User: How can a nanobody grip a surface where oily and charged side chains mingle, and every polar group it covers must give up water? The target is human EPS8L2.

Target sequence: MHETSQYHVQHLATFIMDKSEAITSVDDAIRKLVQLSSKEKIWTQEMLLQVNDQSLRLLDIESQEELEDFPLPTVQRSQTVLNQLRYPSVLLLVCQDSEQSKPDVHFFHCDEVEAELVHEDIESALADCRLGKKMRPQTLKGHQEKIRQRQSILPPP

Starting nanobody: EVQLVESGGGLVQPGGSLRLSCAASGFTFKQYAMSWVRQAPGKGLEWVATIMKSGGSTDYVDSVQGRFTISRDNAKKSLYLQMNSLRAEDTAVYYCARESFRYYGSKLYFDKRGQGTLVTVSS

The predicted pose of the binder on its target:
Amino acid sequence: MHETSQYHVQHLATFIMDKSEAITSVDDAIRKLVQLSSKEKIWTQEMLLQVNDQSLRLLDIESQEELEDFPLPTVQRSQTVLNQLRYPSVLLLVCQDSEQSKPDVHFFHCDEVEAELVHEDIESALADCRLGKKMRPQTLKGHQEKIRQRQSILPPP
Amino acid sequence: EVQLVESGGGLVQPGGSLRLSCAASGFTFKQYAMSWVRQAPGKGLEWVATIMKSGGSTDYVDSVQGRFTISRDNAKKSLYLQMNSLRAEDTAVYYCARESFRYYGSKLYFDKRGQGTLVTVSS
């Protein structure tokens, strides 16, 4: 059983991993983030990243409202990115649920607890989930509802 | 509880002006990019304009460029849209919208919007 942990992080960027965006790998996404950082195009947003036995949750820092929920079975990859960016301690997560045709890659600066420690906590939760298959349908339903809301917005011209 | 409340809509003649307001509460307003989106009768949602958290960077759909100005006041937790030189095709319900986090690429995602305010441009 994984205890619930909570970390202060800064969201840096999210990309869709798709050929039309020229992002077909984690390395492509890292290069894109570096390009945006060098052009001072990164929009940072403070959040709480909560790790529990069912999901990774992103919460608003002040209200603690849930901004996003990533059920553990939808988390394909957790990885650190150290010293390749102007942010010394970066965590990336690759997530895809059943409603997404392409995965998303999310980047966070870990400004209080090092990304390696957050990553190890996430990997422990993922390992427990794979062994126990503890993902509940209710968590997936909540995530799917948010994705449908997002996907109803028409793209910009 | 996150709330976005739009106001300032109404009936206006072509060529006229309106100013829309959006009052935000229940979240750290200054940390989010904010947008206006609109829905014309019988149509889907159309993105109109976005303003970054600092207020210094803005972007607009081509059809409103030069006529509409998005602005924000972070101290008052308020978002604004000044609409000038209004046209019949601007008739829509206008919504204030928040991004949950910043996507980069061809699509924008919004996780919250208000109830909308109706703008009718008609002679």

Model: It has to match the surface's shape and replace the hydrogen bonds that water supplies. All structures and binding effects here are computed predictions rather than laboratory measurements. Residues are numbered sequentially along each chain, not by an antibody scheme.

User: What does Y103K do in the binder's CDR3?

Model: Predicted binding is about the same. Lys103 lies against the target's Trp43, but the starting design has no reliable pose for comparison. The start remains the parent, the best design so far, on which the next mutation is made.

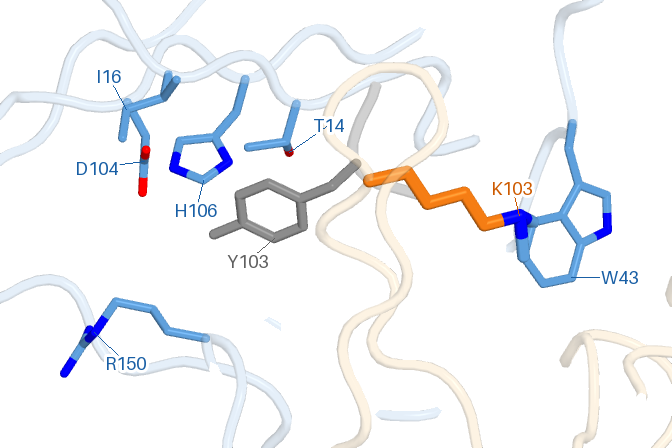
Y103K, with the old side chain gray, the new one orange, and target residues including Trp43 and Asp104 blue. The close-ups each come from a single predicted structure, whose polar contacts are dashed; some don't hold up in repeat predictions, and the text doesn't count them.

User: And K53Q, in CDR2?

Model: This design is a better predicted binder and becomes the parent. It has a defined pose where the start has none, although Gln53 only grazes the target's Trp43 and Gln45. Removing a positive charge may help, but such light contacts explain little.

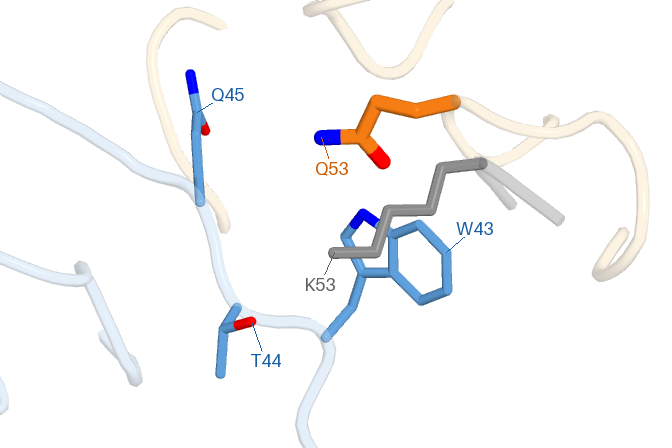
K53Q beside target residues Trp43, Thr44 and Gln45.

User: What about R98Q in CDR3?

Model: It is predicted to weaken binding greatly. In the parent, Arg98 forms a salt bridge with the target's Glu65, despite the like charge of target Arg148 nearby. With neutral glutamine no dependable pose emerges, suggesting that the attraction outweighs the repulsion. Arg98 stays.

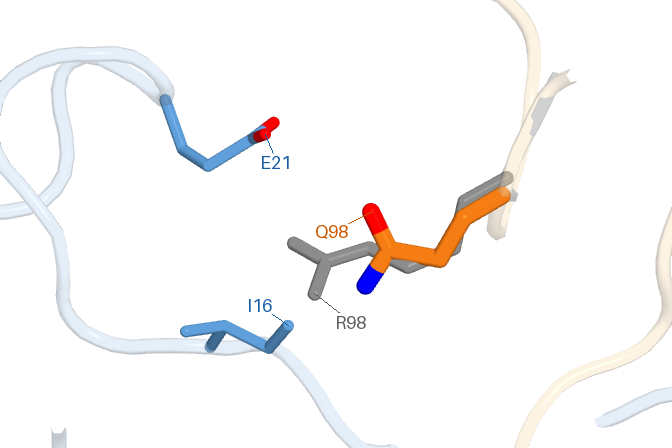
R98Q, with the old binder laid onto the new pose and target residues Ile16 and Glu21 shown.

User: How does G26R in CDR1 fare together with D111W in CDR3?

Model: The pair leaves predicted binding essentially unchanged, so neither is kept. Position 26 makes no lasting target contact as glycine or arginine. Asp111 has a salt bridge to the target's Arg148, whereas Trp111 rests against its Glu68, Lys146 and Arg150.

Elsewhere, binder Arg102 gains packing and a backbone-directed hydrogen bond at target Trp43, which binder Met52 leaves. Framework residues Val37 and Trp47 lose target Ile153, and Trp47 meets Pro157 instead. These exchanges may roughly cancel.

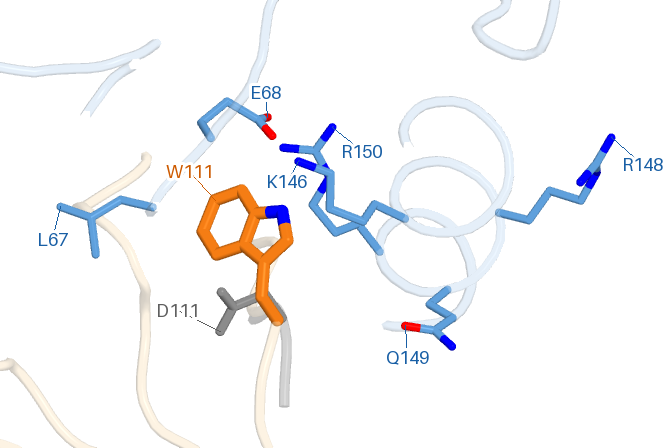
D111W among target residues including Glu68, Lys146, Arg148 and Arg150.

User: What happens with S106G in CDR3?

Model: A large predicted loss follows, and the parent stands. Ser106 hydrogen-bonds to Glu21, on a target helix, through both its backbone and its side chain. Glycine lacks the hydroxyl and makes a loop more flexible, either of which could explain why this design cannot be placed with confidence.

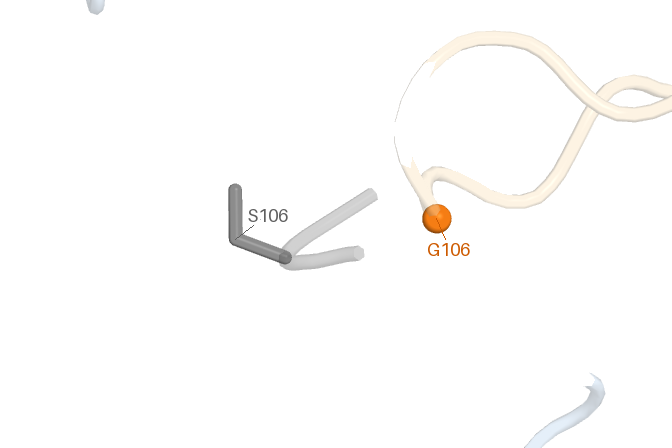
S106G, with the old binder laid onto the new pose and no target residue near enough to draw.

User: Suppose Q31N in CDR1 is combined with S100P in CDR3?

Model: That design is predicted to bind far better and becomes the parent. Gln31 sits against the target's Asp60, while the shorter Asn31 just brushes Gln45 and Glu46. Ser100 hydrogen-bonds to target Arg148, while Pro100 bonds through its backbone to target Gln45.

Proline restricts the backbone and may hold CDR3 in a suitable shape, though neither mutation is tested alone. The gain comes despite apparent costs: binder Asp111 nears the like-charged target Glu65, binder Trp47 loses Ile153, and binder Tyr109 loses Ile16 and Ser152.

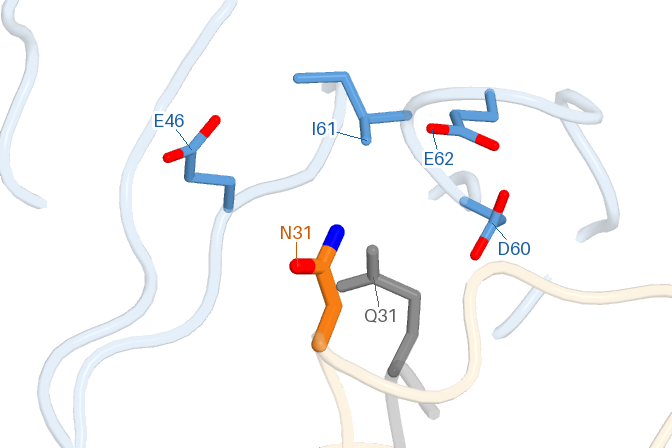
Q31N with target residues Glu46, Asp60, Ile61 and Glu62.

User: What of S57Q in CDR2 with P100S?

Model: It is a much poorer predicted binder, with no trustworthy pose, and is dropped. The parent's Ser57 touches the target's Trp43, and its Pro100 bonds to target Gln45. Glutamine might crowd the tryptophan, or serine might loosen CDR3; the two effects cannot be separated here.

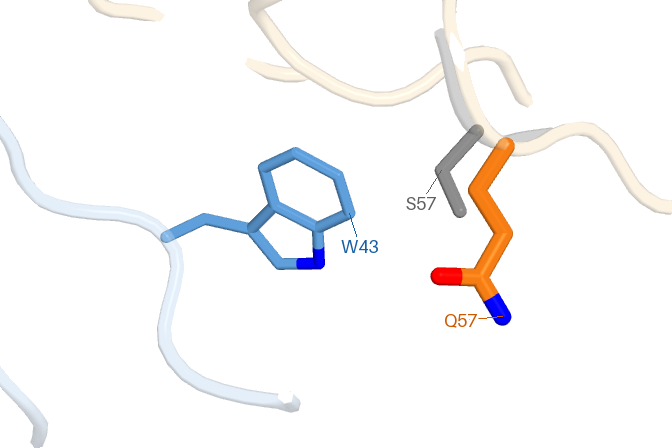
S57Q next to the target's Trp43.

User: And P100S with L108F, both in CDR3?

Model: Predicted binding is far worse, so the parent stays. Leu108 only skims the target's Arg150 and Ile153, and without a settled pose there is no telling whether the larger phenylalanine fits. Removal of Pro100, shared with the previous design, is a plausible cause.

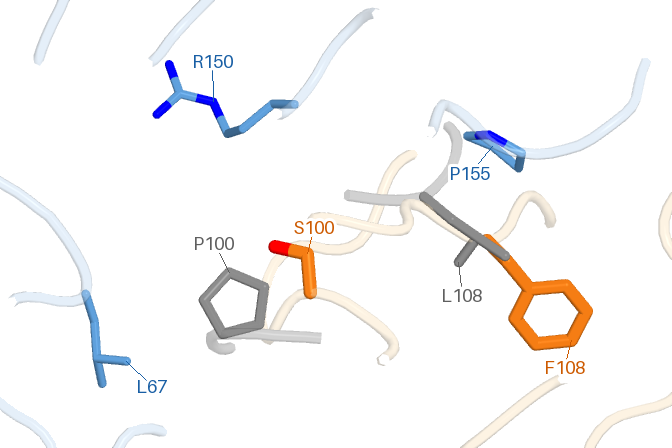
L108F and P100S with target residues Leu67, Arg150 and Pro155.

User: What if P100S comes with R98N?

Model: This is another large predicted loss, and neither mutation is retained. The design replaces both the arginine that pairs with target Glu65 and the proline that bonds to target Gln45, and its placement is uncertain. Short, neutral asparagine cannot form a salt bridge, which fits the result for R98Q.

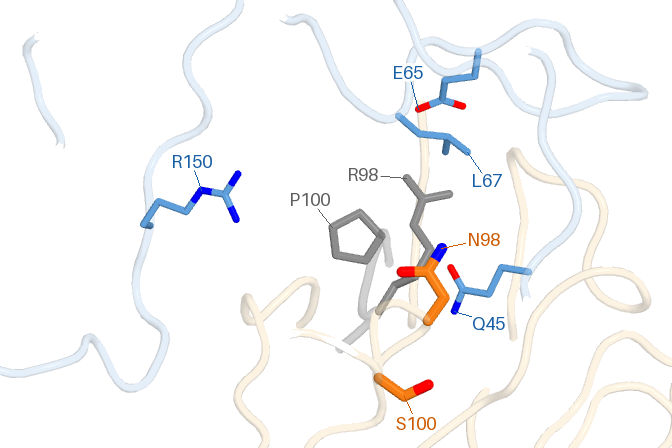
R98N and P100S with target residues Gln45, Glu65, Leu67 and Arg150.

User: How about P100S with Y104H, also in CDR3?

Model: Together they are predicted to weaken binding sharply, leaving the parent in place. Tyr104 nestles against the target's Ala13, Phe15 and Leu36, pairs backbone to backbone with Thr14, and hydrogen-bonds to the backbone of Lys41. Smaller, more polar histidine probably suits that oily patch less well. However, no clear pose emerges, and the loss of Pro100 could be enough by itself.

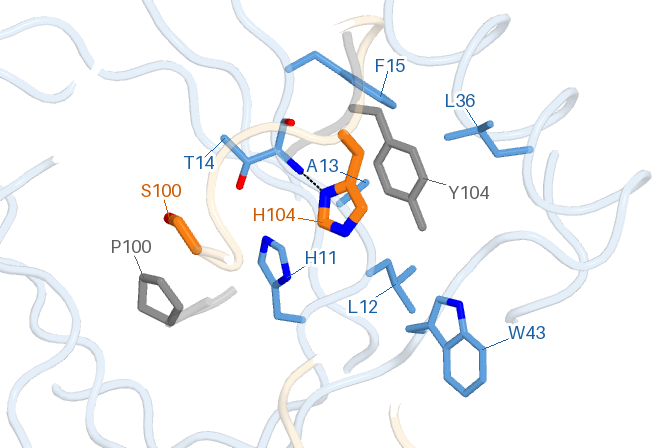
Y104H and P100S with target residues including Ala13, Thr14, Phe15 and Leu36.

User: What does M52S do in CDR2?

Model: It brings a large predicted gain, and this design is the new parent. Both Met52 and Ser52 lie against the target's Trp43, so the contacts alone do not explain it. Perhaps a small side chain lets CDR2 settle around the bulky ring without having to immobilize a long, flexible methionine.

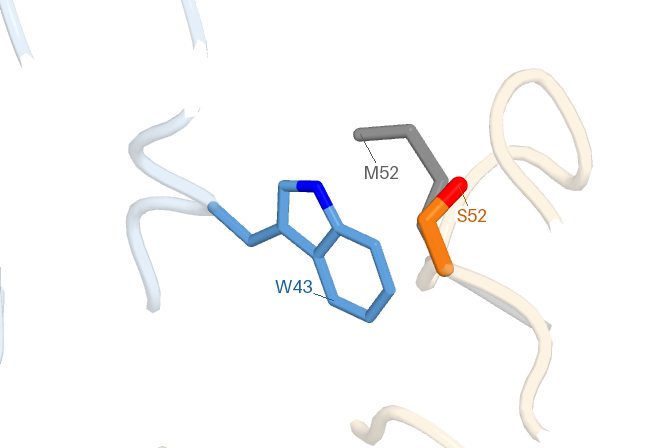
M52S beside the target's Trp43.

User: And P100N with K107V, in CDR3?

Model: The design is predicted to bind about as well as the parent, which is retained. Asn100 keeps the backbone hydrogen bond to target Gln45, and also touches Leu67 and bonds to its backbone. Lys107 rests on target Leu154, whereas Val107 meets Ile16 and Arg148.

The pose shifts as well. Framework residues Val37, Gln39 and Leu45 gain contacts with target Ile147, Pro156 and Ser152, respectively, while binder Tyr109 loses Arg150 and binder Phe110 loses Ile153. Proline is thus replaceable in this setting, possibly because the new contacts compensate.

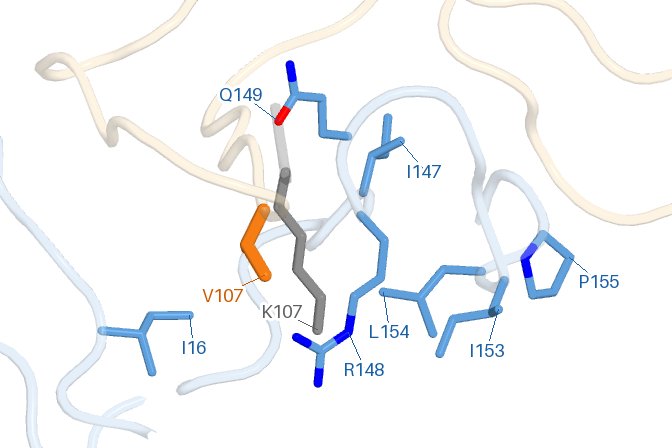
K107V among target residues including Ile16, Arg148 and Leu154.

User: What comes of S52T in CDR2 plus R102L in CDR3?

Model: The result is a far poorer predicted binder that lacks a reliable pose and is set aside. In the parent, Ser52 and Arg102 both contact the target's Trp43, and Arg102 pairs its backbone with target Thr14. Branched threonine may fit awkwardly, or leucine may be a poor substitute for arginine against an aromatic ring. Either or both could be responsible.

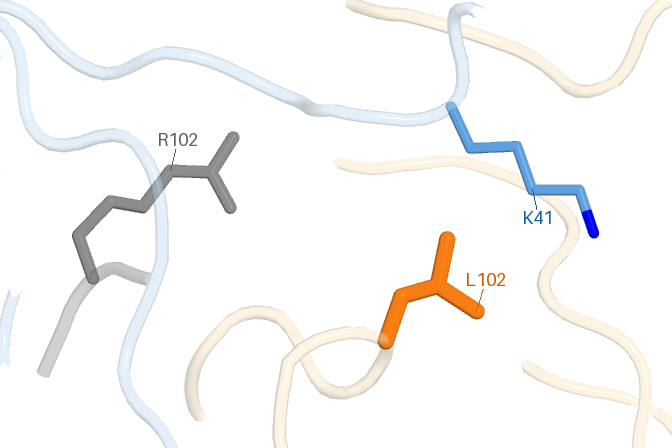
R102L, with the old binder laid onto the new pose and the target's Lys41 shown.

User: What about F101T in CDR3?

Model: It is predicted to bind much worse, so Phe101 stays. That ring lies among the target's His11, Thr14, Leu58, Glu68 and His106, all on strands. Threonine is probably too small and polar to fill the space, and the design finds no convincing pose.

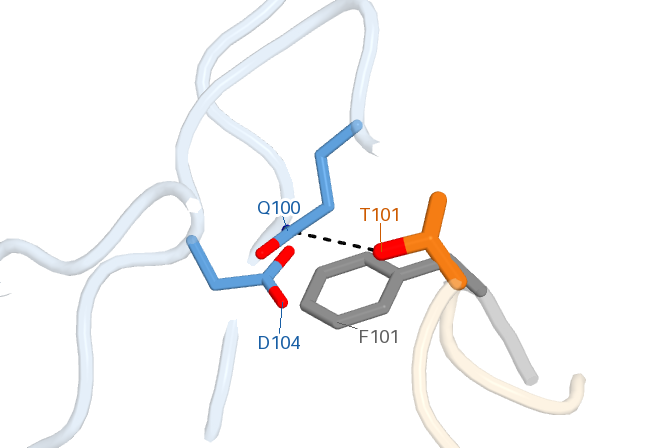
F101T, with the old binder laid onto the new pose and target residues Gln100 and Asp104 shown.

User: Which design is best overall?

Model: The one carrying Q31N, M52S, K53Q and S100P. It is a far better predicted binder than the start, with a confidently modelled interface.

Final nanobody: EVQLVESGGGLVQPGGSLRLSCAASGFTFKNYAMSWVRQAPGKGLEWVATISQSGGSTDYVDSVQGRFTISRDNAKKSLYLQMNSLRAEDTAVYYCAREPFRYYGSKLYFDKRGQGTLVTVSS

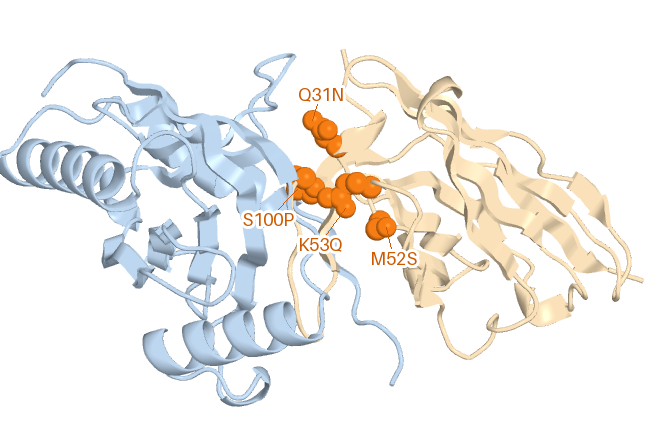
The final complex, with the target pale blue, the binder pale orange, and side chains that differ from the start as orange spheres.

User: So what does this target want from a binder?

Model: The predictions favor an interface led by CDR3, with aromatic Phe101 against the target's strands, positive Arg98 opposite its Glu65, and the Ser106 hydroxyl at its Glu21. Tyr104 covers an oily patch, though its contribution is not isolated. Position 100 suits proline, or asparagine alongside Val107; both offer a backbone bond to target Gln45.

In CDR2, the predictions favor small serine over methionine at 52, beside target Trp43, and glutamine over lysine at 53, which in the final model bonds to the backbone of target Thr44. Binder Thr28 and Tyr32 add hydrogen bonds to target Asp60, and framework Val37, Leu45 and Trp47 surround target Ile153, although no mutation tests these.

The changes to avoid are neutralizing Arg98, shrinking Phe101 to threonine, removing the Ser106 side chain, and combining S52T with R102L. Serine at 100 also looks unfavorable, since every design that restores it shows a large predicted loss.